User: The target is small ribosomal subunit protein bS6 from Oenococcus.

Target sequence: MANYELTYIVRPDLDKDAKAALVTRFDSILSDNGAKIDKSEDWDTRRFAYEINNYRQGTYHIVTFSSEDEKAVNEFDRLAKISGDILRHMIVAVDLEKLADAHAKQAAATQRAAERRAQREAERNAAQAQSSASNQARTAATTSGK

Starting minibinder: SEEEEYEEIYKEFKEAYKELVLSIMENELSETQLSKELDKVEAILKKSEKFKDWEVVFKGENFLVFKRV

Predicted complex (target, then binder):
Amino acid sequence: MANYELTYIVRPDLDKDAKAALVTRFDSILSDNGAKIDKSEDWDTRRFAYEINNYRQGTYHIVTFSSEDEKAVNEFDRLAKISGDILRHMIVAVDLEKLADAHAKQAAATQRAAERRAQREAERNAAQAQSSASNQARTAATTSGK
Amino acid sequence: SEEEEYEEIYKEFKEAYKELVLSIMENELSETQLSKELDKVEAILKKSEKFKDWEVVFKGENFLVFKRV
């Protein structure tokens, strides 16, 4: 599960009906691909510091939604790139599932480190026992040095 | 509910990234300039007690991902 905020810029020269149809179409693309839309709203027209397809401004639209997987965002991204009416888009994702995966990976890493520690300790104990046997209990005379 | 919990988390991050998103979308940034902007946002996140364990990653051309390390 992840939360998304999608921002996209529409050509400023679409009439009201054409823009409304575009927004409806892309909202449907999101919802048909598993998105639960919380809000779909228009913002104002804003200017860019550069030109996108010979436009220096565009009308912003913002959609907030959640989804169980990446299907909706990937399909939006694909179709927005093909559309001549969307100048640019940005998908912001808050990845709550990667947080859970990070905890799982941390737990596995901690277990692996503990196993490596135990193995190194077993190897050290074996080496120490071997050394003690070959060094004739000399360590018994120096065990106070422990 | 789940939906309310997700909305609350999303709202808290939304204010932090709005200016970054607008900067990326309204400017023609080179890869070096984009990396610098992301580093600035990450430094700001590190100063926040709430976001200090979060990082930002720009993926492809159109994805900005916020995740906890």
């Amino acid at each position: 599960m992840a939360n998304y905020e999608l921002t996209y810029i529409v050509r400023p020269d679409l009439d009201k009906d054409a823009k409304a149809a575009l927004v409806t179409r892309f909202d449907s693309i999101l919802s048909d691909n598993g998105a639960k839309i919380d809000k779909s709203e228009d913002w104002d027209t804003r200017r860019f510091a550069y030109e996108i397809n010979n436009y220096r401004q565009g009308t912003y639209h913002i959609v907030t939604f959640s989804s169980e997987d990446e299907k909706a965002v990937n399909e939006f991204d694909r179709l927005a790139k093909i559309s001549g009416d969307i100048l640019r888009h940005m998908i912001v994702a808050v990845d709550l599932e990667k947080l859970a995966d990070a905890h799982a990976k941390q737990a596995a890493a901690t277990q692996r480190a503990a196993e490596r520690r135990a193995q190194r300790e077993a190897e050290r104990n074996a080496a120490q026992a071997q050394s003690s046997a070959s060094n004739q209990a000399r360590t018994a005379a120096t065990t106070s040095g422990k | 509910s789940e939906e309310e919990e997700y909305e609350e988390i999303y709202k808290e991050f939304k204010e932090a990234y709005k200016e970054l998103v607008l900067s990326i979308m309204e400017n023609e940034l080179s890869e070096t300039q984009l990396s610098k902007e992301l580093d600035k946002v990450e430094a700001i996140l590190k100063k926040s007690e709430k976001f200090k364990d979060w990082e930002v990653v720009f993926k492809g051309e159109n994805f900005l991902v916020f995740k906890r390390v």

Expert: All structures and binding outcomes here are computer predictions, not measurements.

User: What does Met25→Ser + Asn27→Met do to the binder?

Expert: This mutant is predicted to bind much more weakly than the starting design, which remains the baseline. Met25, in the binder's first helix, nestles among target Thr7, Ile9, Arg88, His89 and Met90, while binder Asn27 only grazes the surface. Small, polar serine probably cannot fill that patch, but the mutant has no reliable placement, and either change could contribute.

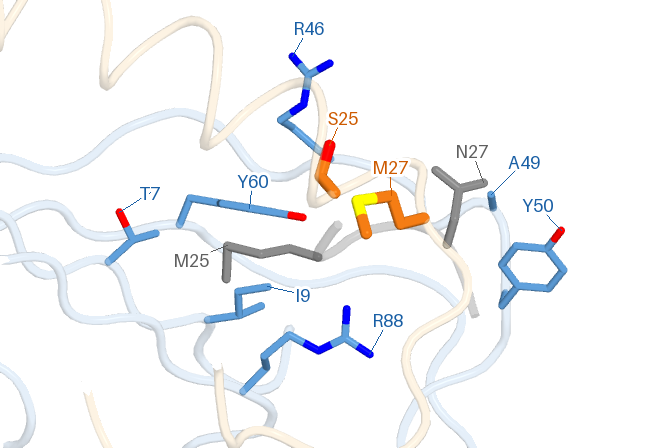
Met25→Ser, with the old side chain gray, the new one orange, and target residues including Thr7, Ile9 and Arg88 blue. In every panel, a dashed line is a polar contact in that particular model; a bond that most other predictions lack is treated as absent in the text.

User: And Leu22→Asp?

Expert: It is predicted to bind far more weakly. Leu22, on the same binder helix, rests against target Arg46 and Tyr60. No dependable complex emerges with aspartate, suggesting that nonpolar contact matters more here than a negative charge near the arginine.

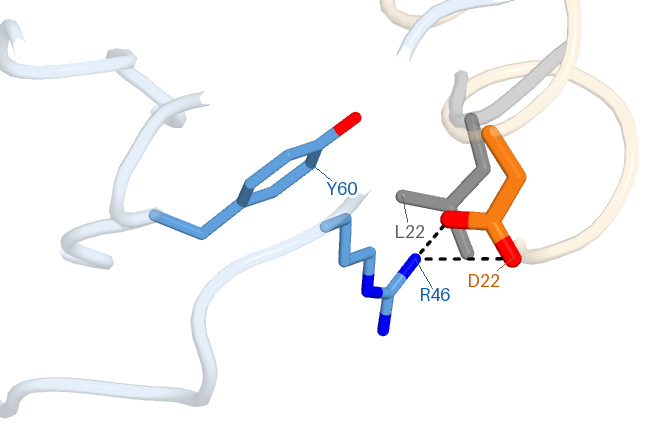
Leu22→Asp beside target Arg46 and Tyr60.

User: How does Tyr17→Gln + Phe66→Glu fare?

Expert: The pair is predicted to bind more weakly. In the binder, helix residue Tyr17 hydrogen-bonds to target Glu5, and second-strand Phe66 pairs its backbone with target Ala93 and Asp95. Both rings touch target Val92. Glutamine hardly reaches the target, glutamate holds no lasting contact, and the binder shifts, plausibly because both rings are gone.

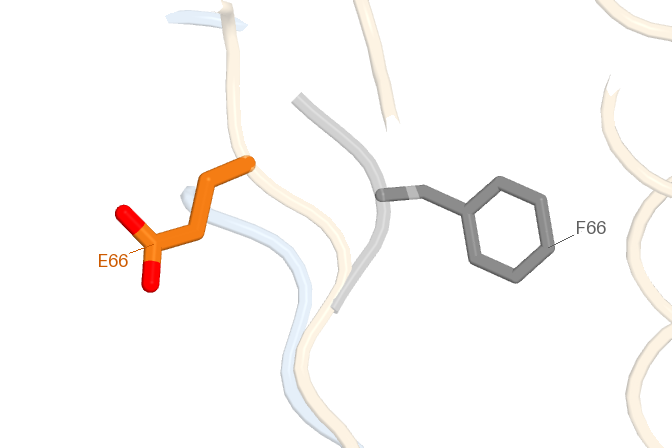
Phe66→Glu, with the old binder laid onto the new pose and no target residue close enough to draw.

User: What about Glu3→Trp + Tyr17→His?

Expert: Predicted binding is essentially unchanged, and the baseline stays. Binder His17 keeps the hydrogen bond to target Glu5 and the contact with target Val92, so a smaller polar ring seems adequate. Tryptophan, early in the first helix, gives up a salt bridge to target Lys36 without evident net cost.

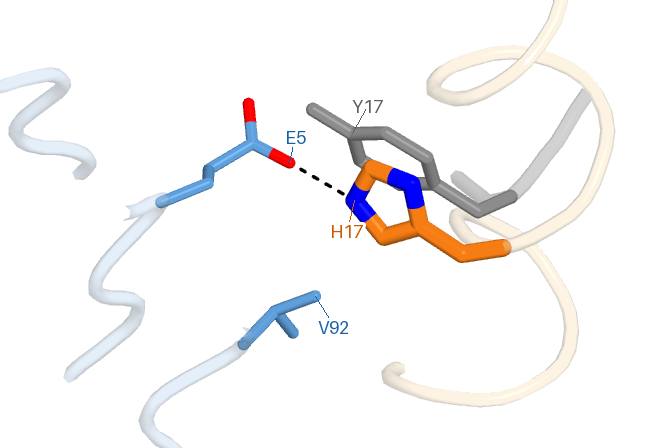
Tyr17→His with target Glu5 and Val92.

User: What happens with Met25→Tyr?

Expert: The design is predicted to bind much more weakly and cannot be placed with confidence. The patch around target Thr7, Ile9 and Met90 likely suits flexible methionine better than a bulky, rigid ring.

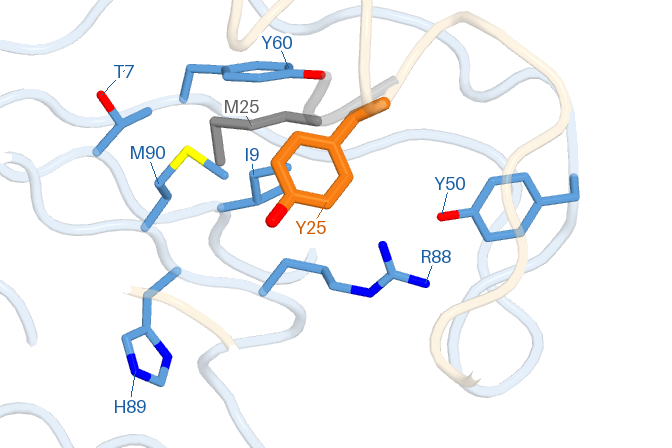
Met25→Tyr among target Thr7, Ile9, Arg88, His89 and Met90.

User: And Tyr10→His + Glu26→Val?

Expert: This mutant is predicted to bind far more weakly. On the binder's first helix, Tyr10 hydrogen-bonds to the backbone of target Tyr4 and Glu5, while Glu26 forms a salt bridge with target Arg46 and a hydrogen bond with target Tyr60. Valine's side chain can make neither of glutamate's bonds, but with no trustworthy complex, each change's share is unclear.

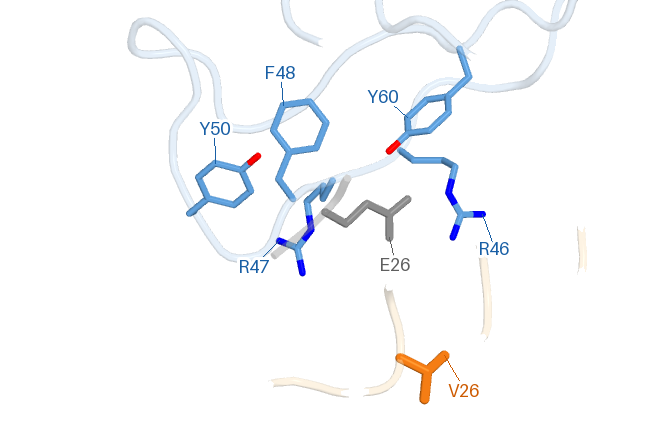
Glu26→Val laid onto the earlier design's pose, near target Arg46, Phe48 and Tyr60.

User: What does Lys18→Arg + Phe63→Tyr give?

Expert: It is predicted to bind more tightly and becomes the baseline. On the binder helix, Arg18 keeps lysine's contact with target Trp43 and adds a salt bridge to target Glu5. On the second strand, Tyr63 still touches target Val73 and Ile91 and gains a hydrogen bond to target Glu70. Either change may help. The binder also shifts: its Lys59 pairs with target Glu70 and its Val65 meets target Ala93, while its Lys14 and Tyr17 lose their bonds to target Glu5.

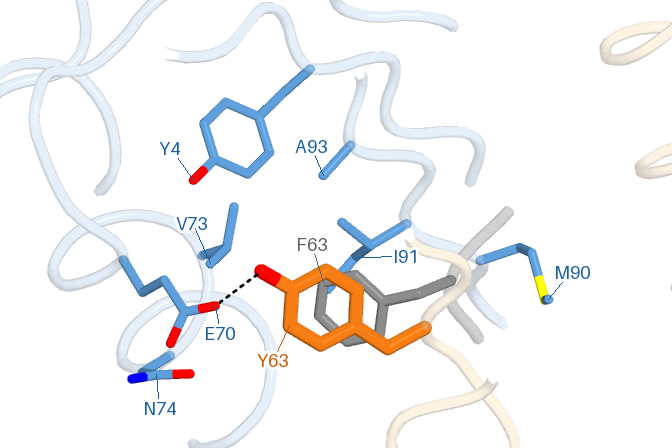
Phe63→Tyr with target Glu70, Val73 and Ile91.

User: How about Tyr10→Glu + Phe66→Leu?

Expert: With these, the binder is predicted to bind more weakly than the new baseline. Its Tyr10 lies against target Val94, a nonpolar contact that glutamate loses. Leucine keeps phenylalanine's contact with target Val92 and adds Val94, but drops the backbone bond to target Asp95. Either loss could matter.

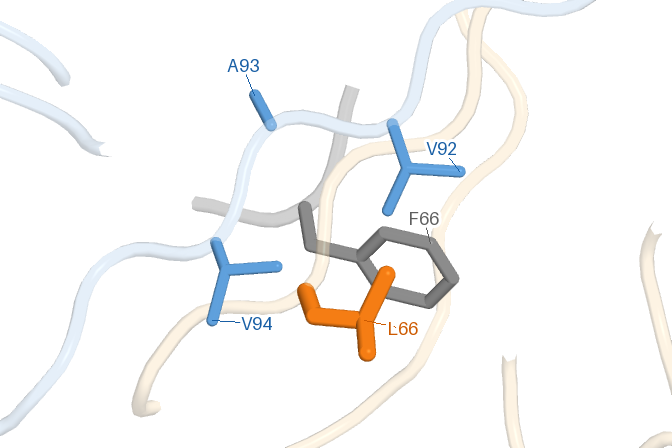
Phe66→Leu beside target Val92, Ala93 and Val94.

User: And Phe13→His?

Expert: This one is predicted to bind much more weakly. Phe13, in the binder's first helix, covers target Val94, which the more polar histidine only brushes. Binder Trp54 also loses that valine, and binder Ile24 loses target Met90, so the hydrophobic ring may support the wider interface.

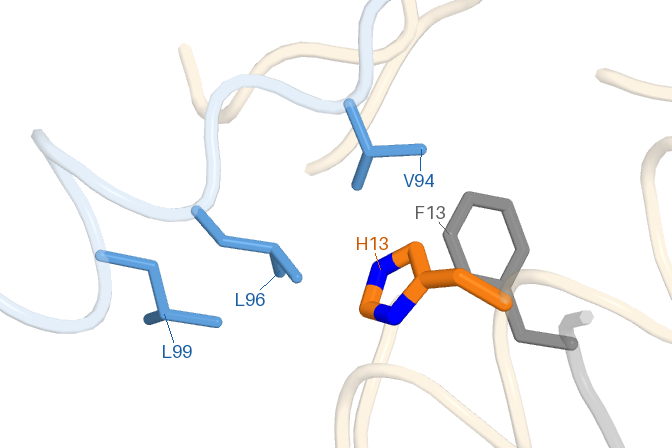
Phe13→His near target Val94, Leu96 and Leu99.

User: What comes of Tyr6→Glu + Ser35→Lys?

Expert: The mutant is predicted to bind more tightly, and both changes join the baseline. These positions, in the binder's first and second helices, have no persistent target contact before or after, so the contacts do not explain the gain.

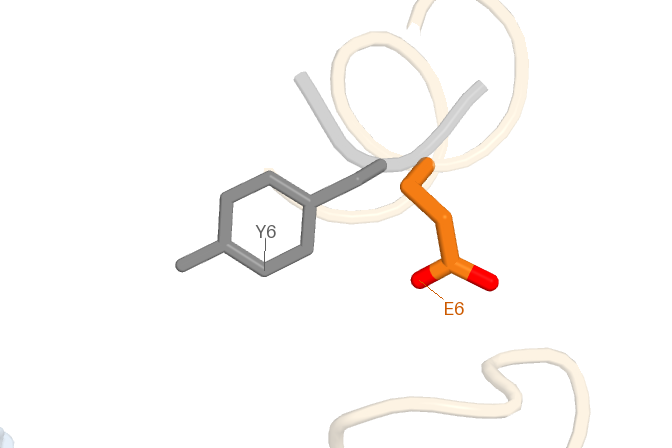
Tyr6→Glu, with no target residue near enough to draw.

User: What about Asn62→Val?

Expert: It is predicted to bind far more weakly. Asn62, in the loop before the binder's second strand, touches target His89 and shares a backbone hydrogen bond with target Ile91. Valine keeps only the backbone bond, and the binder moves, losing hydrogen bonds to target Glu70 and Asp95. A branched side chain may fit this loop poorly.

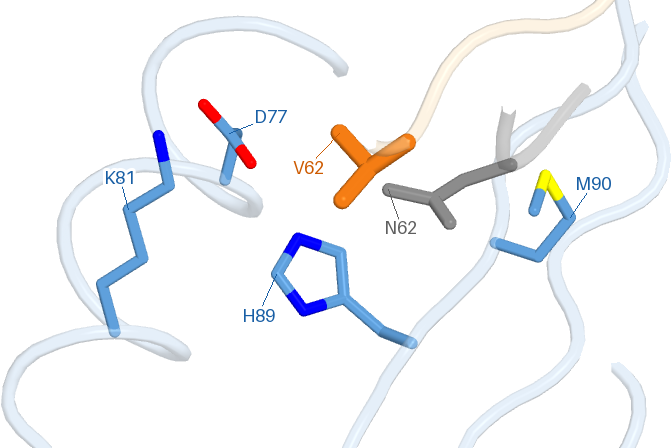
Asn62→Val with target Asp77, Lys81, His89 and Met90.

User: And Tyr10→Trp + Met25→Gln?

Expert: The pair is predicted to bind much more weakly, with no credible placement. Binder Tyr10 only skims the target in this baseline, whereas Met25 still fills the patch by target Ile9 and Met90. Polar glutamine probably suits that patch poorly, though tryptophan's bulk may also hurt.

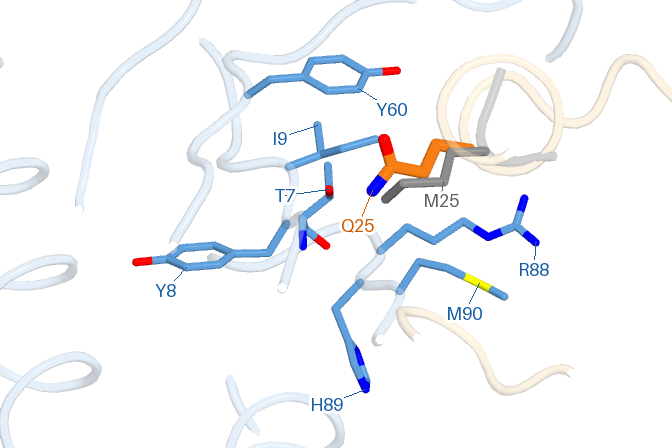
Met25→Gln laid onto the earlier design's pose, among target Thr7, Ile9 and Met90.

User: How does Glu28→Asn + Phe58→Pro do?

Expert: It is predicted to bind more tightly, making it the baseline. Binder loop residue 28 leans on target Tyr50 with either side chain, and proline in the first strand gives up only a faint contact with target Met90. No new contact accounts for the improvement.

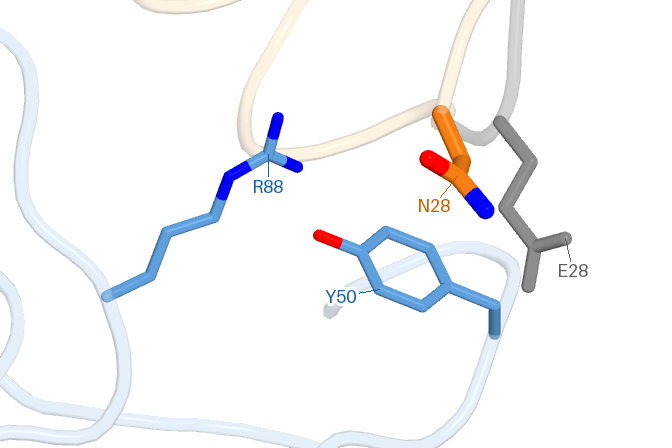
Glu28→Asn beside target Tyr50 and Arg88.

User: What does Lys67→Asn do?

Expert: The design is predicted to bind much more weakly. Lys67, on the binder's second strand, lies against target Asp95, which asparagine scarcely reaches. Binder Lys59 and Val65 also lose target Glu70 and Ala93, respectively, although binder Tyr17 regains its bond to target Glu5. Lysine's length and positive charge may suit this acidic spot.

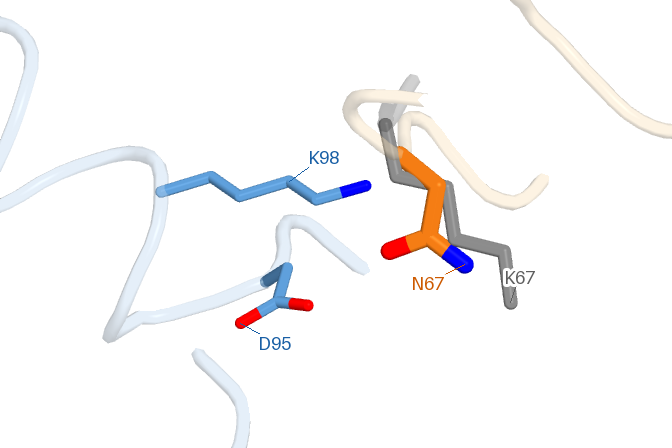
Lys67→Asn near target Asp95 and Lys98, with the old binder laid onto the new pose.

User: And Asn62→Thr + Lys67→Tyr?

Expert: This mutant is also predicted to bind far more weakly. Threonine preserves asparagine's contacts and adds a hydrogen bond to target Asp77, while tyrosine meets target His103 instead of Asp95. The binder shifts and loses its bonds to target Glu70. Removing lysine could suffice, given the previous mutant, but threonine may contribute.

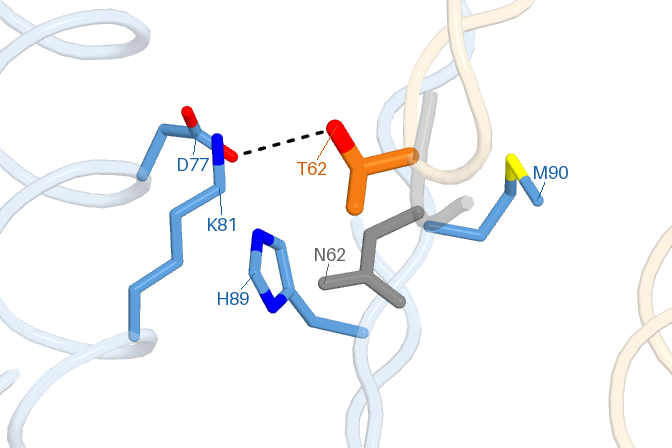
Asn62→Thr with target Asp77, Lys81, His89 and Met90.

User: What about Glu26→Gln?

Expert: With glutamine, the binder is predicted to bind more tightly, and the change enters the baseline. The backbone bond to target Ala49 remains, while the salt bridge to target Arg46 gives way to a hydrogen bond with the backbone of target Arg47. Unlike glutamate, the amide can donate a hydrogen bond, which may explain the gain. Binder Tyr17 also picks up target Val94.

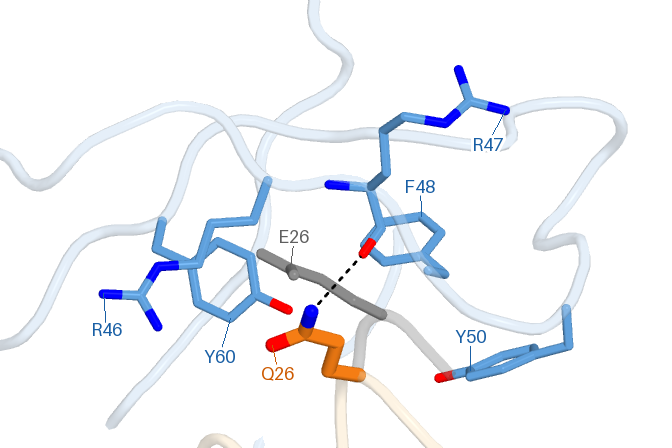
Glu26→Gln beside target Arg46, Arg47 and Phe48.

User: How does Gln26→Ile + Trp54→Phe fare?

Expert: It is predicted to bind much more weakly. Isoleucine touches target Phe48 and Tyr60 but loses the bond to target Arg47. In a binder loop, phenylalanine contacts target Asp95 and Leu96 but lacks tryptophan's hydrogen bond to the Asp95 backbone. The binder shifts, and its Arg18 loses a salt bridge to target Glu41. Nonpolar contact apparently does not replace these bonds, though neither change is isolated.

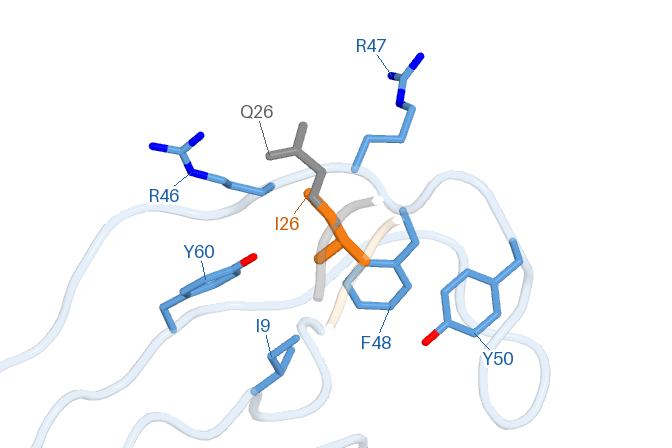
Gln26→Ile near target Arg47, Phe48 and Tyr60.

User: Which design comes out best, and what does this target want?

Expert: The best carries Tyr6→Glu + Lys18→Arg + Glu26→Gln + Glu28→Asn + Ser35→Lys + Phe58→Pro + Phe63→Tyr and is predicted to bind far more tightly than the start, with a confidently modelled interface.

Its sequence: SEEEEEEEIYKEFKEAYRELVLSIMQNNLSETQLKKELDKVEAILKKSEKFKDWEVVPKGENYLVFKRV

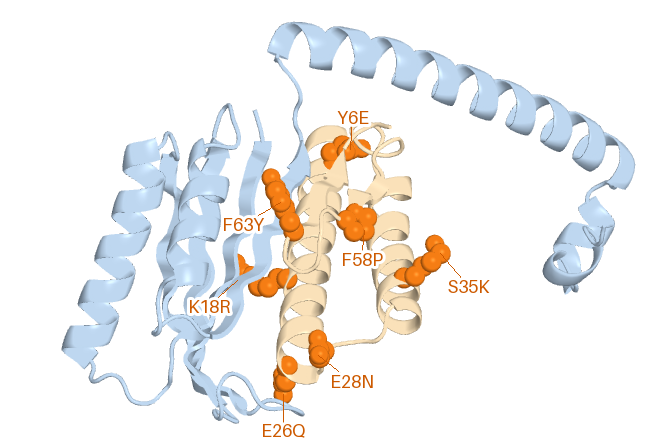
The whole final complex, with the target pale blue, the binder pale orange and side chains that differ from the start as orange spheres.

The predictions favor a helix laid across the target's sheet, plus a strand whose backbone pairs with target Ile91, Ala93 and Asp95. On the binder helix, single changes support flexible, nonpolar Met25 by target Ile9 and Met90, Leu22 against target Tyr60, Phe13 over target Val94, and the Gln26 amide at the backbone of target Arg47. Around the binder strand, they support Asn62 in the preceding loop and long, positive Lys67 beside target Asp95.

Paired changes give less certain support for rings at binder positions 10, 17 and 66, and for binder Arg18, Trp54 and Tyr63 as partners of target Glu5, the Asp95 backbone and Glu70, respectively. The predictions disfavor polar replacements at the nonpolar anchors, a bulky ring at binder position 25, and probably side chains that branch next to the backbone at binder positions 26 and 62.